The target was a death-on-curing family toxin from a Streptomyces type II toxin-antitoxin system.

Target sequence: MHRPRARMFGTPAYEDPYEQAAALLHAIATNHPLVDGNKRTAWLAAATFLAVNGIDLADTDQELAYNLVIDVAAGHETEIARIAGRLRSL

Starting nanobody, numbered sequentially along the chain: QVQLVESGGGLVQAGGSLRLACIASGRTSGPAFMAWFRQAPGKEREFVAAIRRKGDSTYYGESVKGRFTISRDNAKNTVYLQMNRLKPEDTAVYFCAAGLIFLPEGLRPENVDFWGQGTQVTVSS

Here is the predicted structure of the unmutated complex.
Amino acid sequence: MHRPRARMFGTPAYEDPYEQAAALLHAIATNHPLVDGNKRTAWLAAATFLAVNGIDLADTDQELAYNLVIDVAAGHETEIARIAGRLRSL
Amino acid sequence: QVQLVESGGGLVQAGGSLRLACIASGRTSGPAFMAWFRQAPGKEREFVAAIRRKGDSTYYGESVKGRFTISRDNAKNTVYLQMNRLKPEDTAVYFCAAGLIFLPEGLRPENVDFWGQGTQVTVSS
Repeated sequence: MHRPRARMFGTPAYEDPYEQAAALLHAIATNHPLVDGNKRTAWLAAATFLAVNGIDLADTDQELAYNLVIDVAAGHETEIARIAGRLRSL
Repeated sequence: QVQLVESGGGLVQAGGSLRLACIASGRTSGPAFMAWFRQAPGKEREFVAAIRRKGDSTYYGESVKGRFTISRDNAKNTVYLQMNRLKPEDTAVYFCAAGLIFLPEGLRPENVDFWGQGTQVTVSS
């Protein structure tokens, strides 16, 4: 799984780890929206990315997390900043 | 889509009590918080109380602390506002609210994702 863009010329595309995780989640969830395991893969990628960056979602509300991924995959949540805010609210 | 339906509004004498209820229905997506706001005639919609899904943490507007209590049932589909020692200044339309992003400093109308239709509370002298 590719991380969201790293720094290039000192100006990263997303500096906030939550926005980076949101971009990753969005990319995976929307790329294969009809594949049964894709939503779980999108969540695991985003959660693992946050964990590597020191943000632990281990005891997060699973229903809230699942619903976030569902909303992204269905196109009901499209803004990276809002997805990041929802990740912060877990 | 989440639908919010309020009940329990009405007319009550000053010093009395009312209990508002808000039932969330629709999609199974649960909000990060549920809240009550109110709007008196000619005034802006103001925050009353909120309950966060995580940990059931509660928050209150300064004017209602100690008099109002927000709570949630075990099924998480219904939120209540117990309003005690009501004053004429509490007269307003009370709106149930829900949001997908919780920020304690962000309990403002613009951060609400879903609104109920409102229920009138009138407190007479």

All structures and changes in binding described here came from prediction, not measurement.

## Candidate 1: D113N

Asp113, in the binder's CDR3, formed a salt bridge with the target's Arg82. Replacing it with asparagine was expected to hurt binding badly, and the complex could no longer be modelled with confidence. Asparagine has nearly the same shape but no charge, so the charge was probably what mattered.

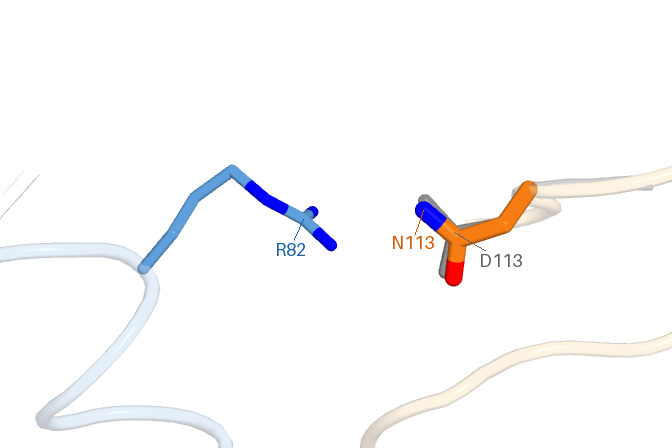
D113N near target Arg82, with the variant laid onto the earlier pose, the old side chain in gray, the new one in orange and target residues in blue. In every panel, a dashed line is a polar contact in that particular model; the text goes by what most predictions agree on, which may be fewer bonds.

## Candidate 2: R53T

In CDR2, Arg53 lay against the target's Asp61 and Leu64 and formed salt bridges with Asp61 and Glu63. Threonine here was expected to hurt severely. No reliable pose emerged, plausibly because a short, neutral side chain could neither reach nor balance the two acids.

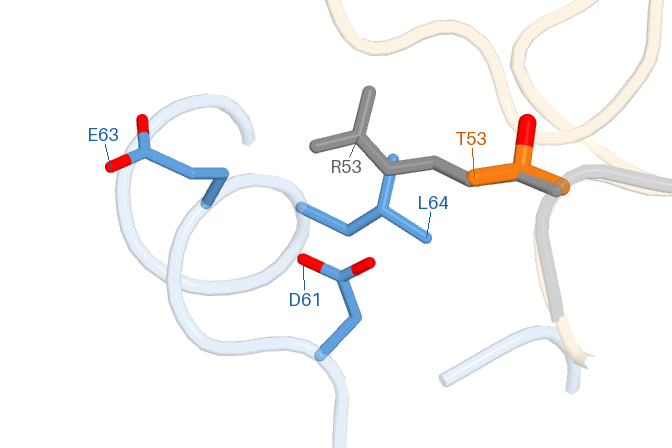
R53T beside target Asp61, Glu63 and Leu64.

## Candidate 3: S29G+R52K+I101M

Ser29 in CDR1 grazed the target's Asn67, Arg52 in CDR2 hydrogen-bonded to the backbone of target Ser89, and Ile101 in CDR3 rested on target Arg82, Gly85 and Arg86. Together the three changes were expected to hurt. The binder's placement became uncertain, and with all three loops altered, no single change could be blamed.

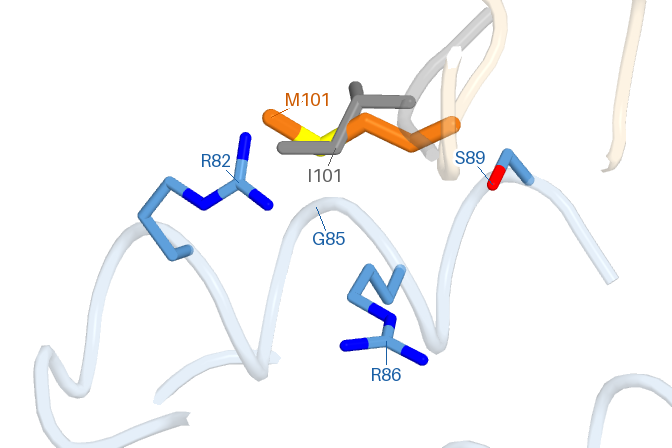
I101M with target Arg82, Gly85, Arg86 and Ser89.

## Candidate 4: L100Y

Leu100 in CDR3 packed against Arg86, on a target helix. Tyrosine in its place was expected to help, and this candidate became the parent sequence. Tyr100 kept the Arg86 contact, while the binder's Arg27 gained a hydrogen bond to target Asn67. An aromatic ring offers arginine a broad face to lie against, which may have seated the binder better.

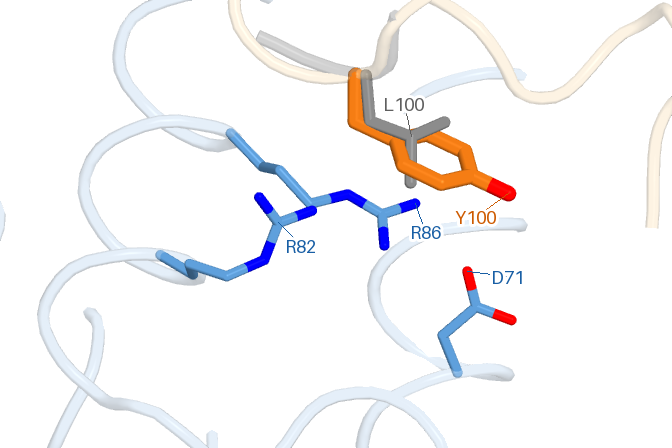
L100Y with target Asp71, Arg82 and Arg86.

## Candidate 5: G30S+P31V+I101V

In CDR1, Gly30 brushed the target's Leu64 and Asn67, and Pro31 brushed Leu64. Ile101 lay across target Arg82, Gly85 and Arg86. The combination was expected to help, so all three changes joined Tyr100 in the parent sequence.

Ser30 now packed against Asn67, while Val31 still made only slight contact with Leu64. Val101 kept Gly85 and Arg86 but no longer reached Arg82, and the binder's Lys54 lost a hydrogen bond to the backbone of target Leu90. A better-fitting CDR1 may have outweighed these losses, though the credit could not be divided among the changes.

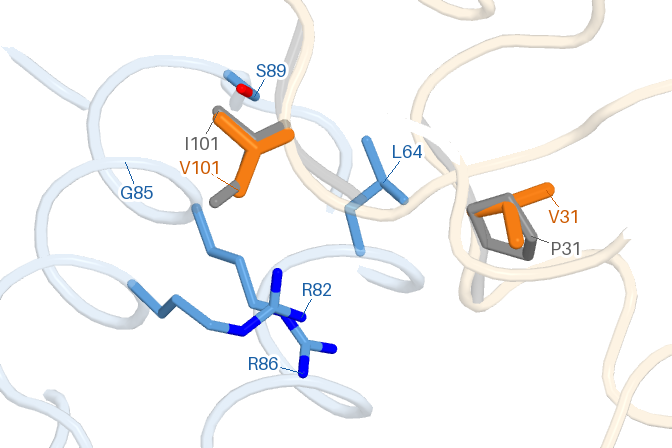
I101V and P31V with target Leu64, Arg82, Gly85, Arg86 and Ser89.

## Candidate 6: V31L+Y100F+V101I

Val31 sat at the edge of the target's Leu64, Tyr100 met target Arg86, and Val101 met Gly85 and Arg86. These conservative changes were expected to hurt a great deal. Leu31 and Phe100 kept their predecessors' contacts, Ile101 reached Arg82 again, and the binder's Lys54 recovered its bond to target Leu90. The contacts did not explain the result.

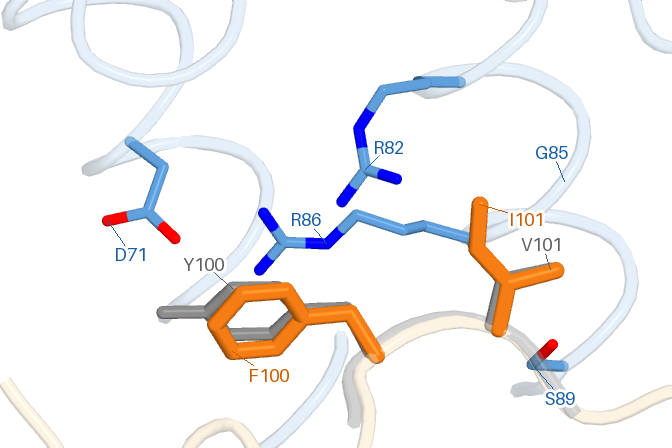
V101I and Y100F with target Asp71, Arg82, Gly85, Arg86 and Ser89.

## Candidate 7: R27K+S30D+D113L

Arg27 in CDR1 made a salt bridge with the target's Asp71 and a hydrogen bond to Asn67. Ser30 also touched Asn67, and Asp113 paired with target Arg82. This set was expected to hurt heavily, and it gave no trustworthy pose. Losing the charge at 113 could have been enough, as candidate 1 suggested, and Asp30 also put a negative charge near an acidic helix.

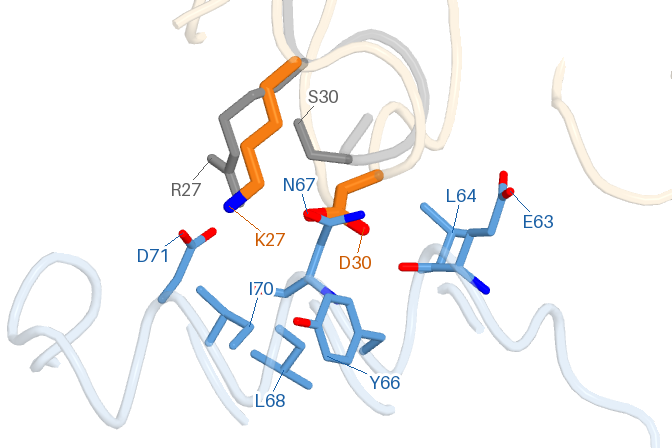
S30D and R27K near target Glu63, Asn67 and Asp71, with the variant laid onto the earlier pose.

## Candidate 8: R52K

Arg52 hydrogen-bonded to the backbone of the target's Ser89. On its own, the switch to lysine was expected to hurt. Lys52 held no consistent contact with the target, and the return of the bond between binder Lys54 and target Leu90 did not compensate. Since the charge was preserved, the position probably needed arginine's reach or its arrangement of hydrogen-bond donors.

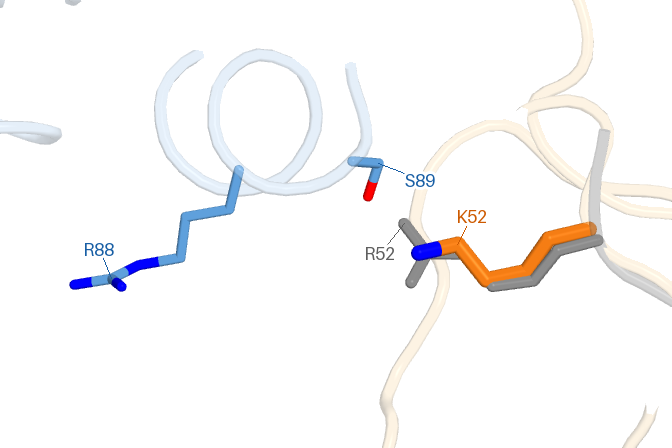
R52K near target Arg88 and Ser89.

## Candidate 9: R53Y+K54E+D113G

Arg53 engaged the target's Asp61, Glu63 and Leu64, Lys54 only skimmed target Leu90, and Asp113 paired with target Arg82. Changing all three was expected to hurt greatly. The binder could not be placed reliably, which was consistent with removing two charges whose separate losses had each been damaging. The effect of Glu54 remained unknown.

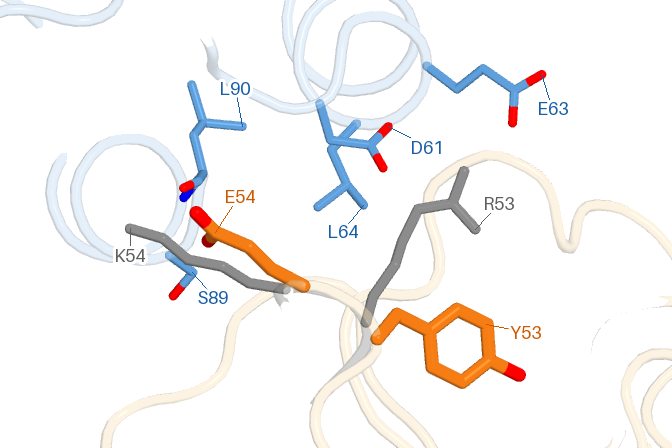
R53Y and K54E near target Asp61, Glu63, Leu64 and Leu90, with the variant laid onto the earlier pose.

## Candidate 10: F102P

Phe102 in CDR3 hydrogen-bonded through its backbone to the target's Ser89. Proline was expected to hurt sharply and left the pose in doubt. It has no backbone NH and restricts loop geometry, so it may have broken that bond or bent CDR3. It also removed the aromatic ring.

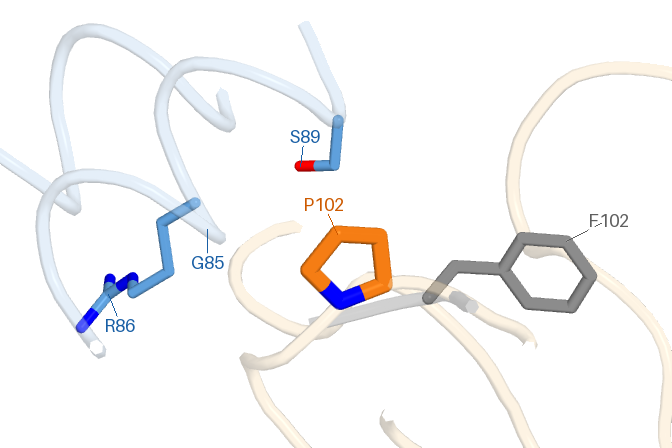
F102P with target Gly85, Arg86 and Ser89.

## Candidate 11: R27Y+R52L+V101W

Arg27 held the target's Asn67 and Asp71, Arg52 bonded to the backbone of target Ser89, and Val101 sat on target Gly85 and Arg86. The three replacements were expected to hurt substantially, with no dependable model of the complex. Likely causes included the loss of both arginines' polar contacts and crowding of tryptophan against the helix at Gly85.

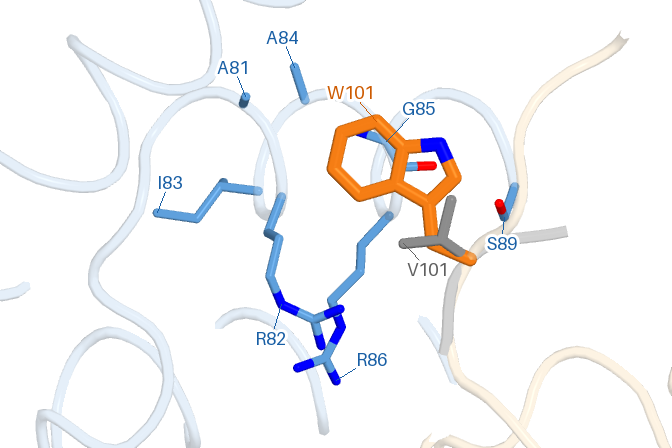
V101W near target Arg82, Gly85, Arg86 and Ser89, with the variant laid onto the earlier pose.

## Candidate 12: F102K

Phe102's contact with the target was its backbone hydrogen bond to Ser89. Lysine here was expected to hurt badly. Lys102 kept that bond and touched target Leu64, but the interface rearranged around it. The binder's Gln1 met target His76, and its Ala32 met Leu64. Meanwhile, binder residues Ser29, Arg52 and Arg53 lost their contacts with Glu63, Ser89 and Leu64, respectively.

The backbone bond was therefore not sufficient. Taken with the proline result, this suggested that the phenylalanine side chain helped hold the loops in their binding arrangement.

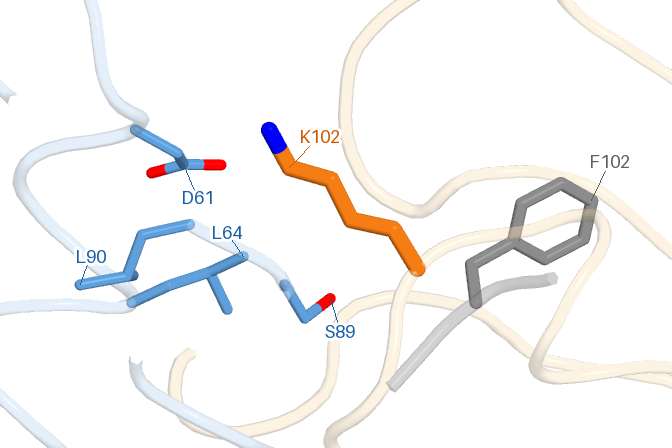
F102K with target Asp61, Leu64, Ser89 and Leu90, with the old binder laid onto the new pose.

## Candidate 13: Y100S

Tyr100 lay against the target's Arg86. Shrinking it to serine was expected to hurt. Ser100 still touched Arg86, but the binder's Arg27 and Ser30 both lost contact with target Asn67. The Arg27 bond had arrived with tyrosine and now left with it, suggesting that the ring also helped position CDR1. A hydroxyl on a small side chain was apparently no substitute.

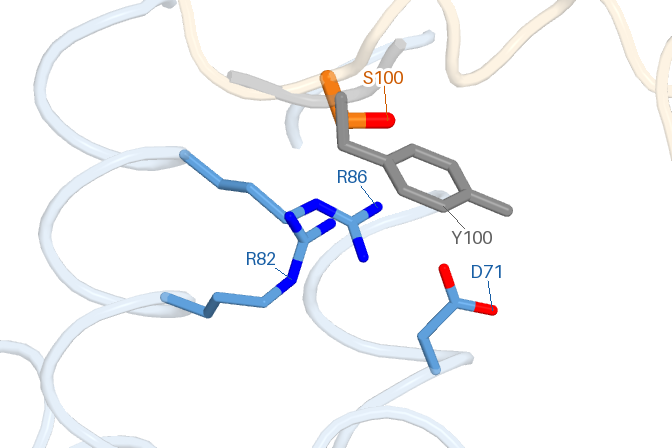
Y100S with target Asp71, Arg82 and Arg86.

## Candidate 14: S29N+R52L+F102L

In the parent sequence, Ser29 now packed against the target's Glu63 and hydrogen-bonded to Asn67 through both backbone and side chain. Arg52 and Phe102 each bonded to target Ser89. This trio was expected to hurt severely.

Asn29 traded the side-chain bond to Asn67 for one to Glu63, Leu52 had no lasting target contact, and Leu102 kept the backbone bond while packing against Ser89. Earlier single changes made positions 52 and 102 the likelier sources of the damage.

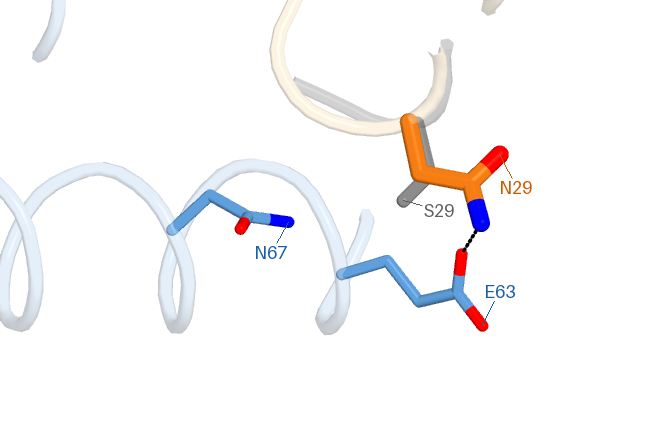
S29N with target Glu63 and Asn67.

## Candidate 15: R53K

Arg53 bridged the target's Asp61 and Glu63 and leaned on Leu64. Lysine was expected to make little difference, and the parent sequence kept arginine. Lys53 reproduced both salt bridges and the packing, although the binder's Ser29 lost its backbone bond to target Asn67. Set beside the threonine result, this suggested that a long, positive side chain was the main requirement.

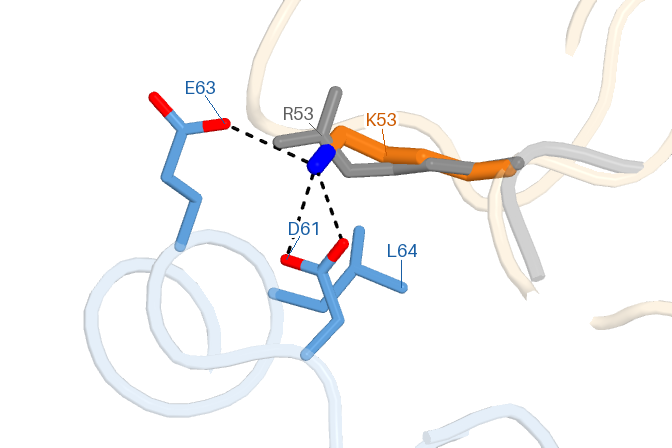
R53K with target Asp61, Glu63 and Leu64.

## Candidate 16: R27M+S30R+V31N

Within CDR1, Arg27 engaged the target's Asn67 and Asp71, Ser30 rested on Asn67, and Val31 grazed Leu64. Replacing them was expected to hurt. Arg30 and Asn31 kept similar contacts, but Met27 made no stable ones, and the binder's Ser29 lost its backbone bond to Asn67. The missing salt bridge to Asp71 was a plausible cause, though it was not tested alone.

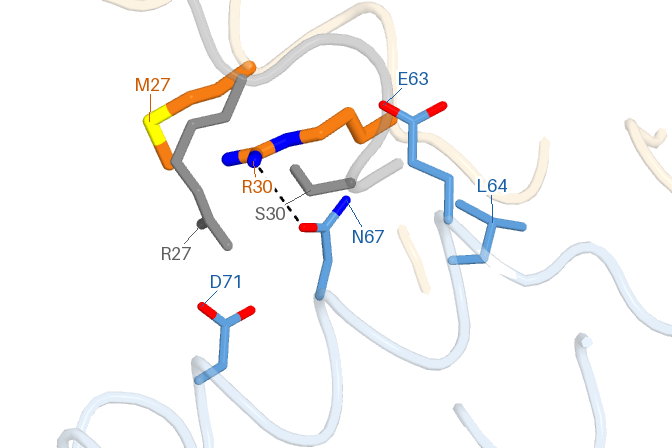
S30R and R27M with target Glu63, Leu64, Asn67 and Asp71.

## Candidate 17: S29L+Y100F+V101I

Ser29 touched the target's Glu63 and hydrogen-bonded to Asn67, while Tyr100 and Val101 covered target Gly85 and Arg86 between them. These changes were expected to hurt. Leu29 kept the Glu63 contact but lost the bonds to Asn67, Phe100 stayed on Arg86, and Ile101 extended to target Arg82. The lost bonds may have contributed. Y100F+V101I had also appeared in candidate 6, which cast suspicion on that pair without isolating either change.

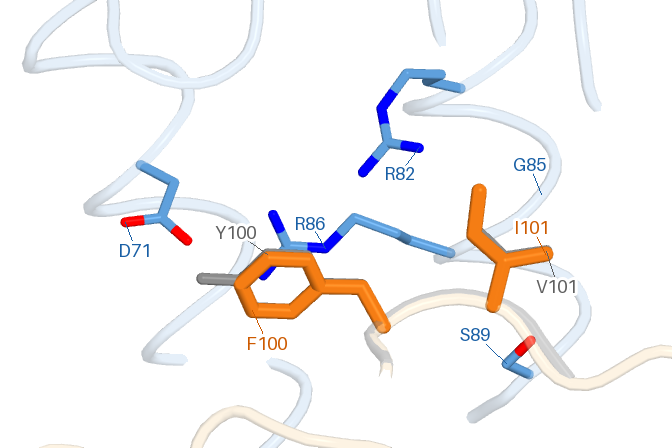
V101I and Y100F alongside target Asp71, Arg82, Gly85, Arg86 and Ser89.

## What the predictions favored

The best design was candidate 5, carrying G30S+P31V+L100Y+I101V. It was expected to bind far better than the starting nanobody, although its modelled interface was only moderately confident.

Final sequence: QVQLVESGGGLVQAGGSLRLACIASGRTSSVAFMAWFRQAPGKEREFVAAIRRKGDSTYYGESVKGRFTISRDNAKNTVYLQMNRLKPEDTAVYFCAAGYVFLPEGLRPENVDFWGQGTQVTVSS

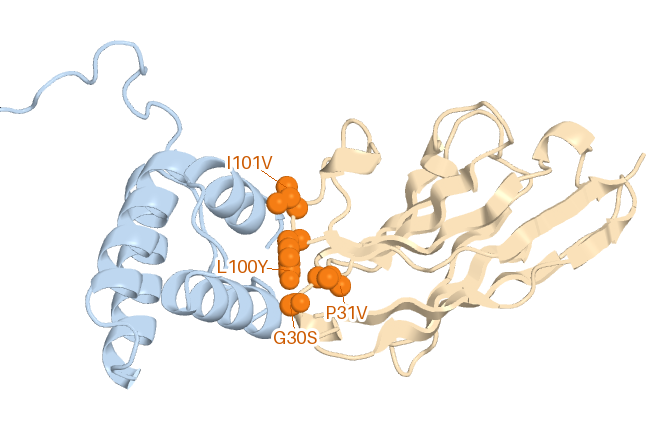
The final complex, with the target in pale blue, the binder in pale orange and the side chains that differ from the start as orange spheres.

The predictions favored complementary charges on both sides of the site. The binder needed a negative side chain at 113 for target Arg82 and a long, positive one at 53, arginine or lysine, for target Asp61 and Glu63. Arg27 opposite target Asp71 also looked worth keeping, though it was only ever changed in combination.

Near target Ser89, the requirements were more specific. Arginine at binder position 52 outperformed lysine, and phenylalanine at 102 far outperformed proline and lysine. Against target Arg86, tyrosine at 100 was preferred to leucine or serine. The best design also had a compact valine at 101 over target Gly85 and small, polar serines at 29 and 30 against target Asn67, choices supported only by combined changes.

The changes to avoid were neutralizing 53 or 113, replacing Arg52 or Phe102, and shrinking Tyr100, with weaker evidence against added bulk at 101. Extra contacts were a poor guide by themselves, since the bond from binder Lys54 to target Leu90 disappeared in the best design and returned in two that were predicted to bind less well.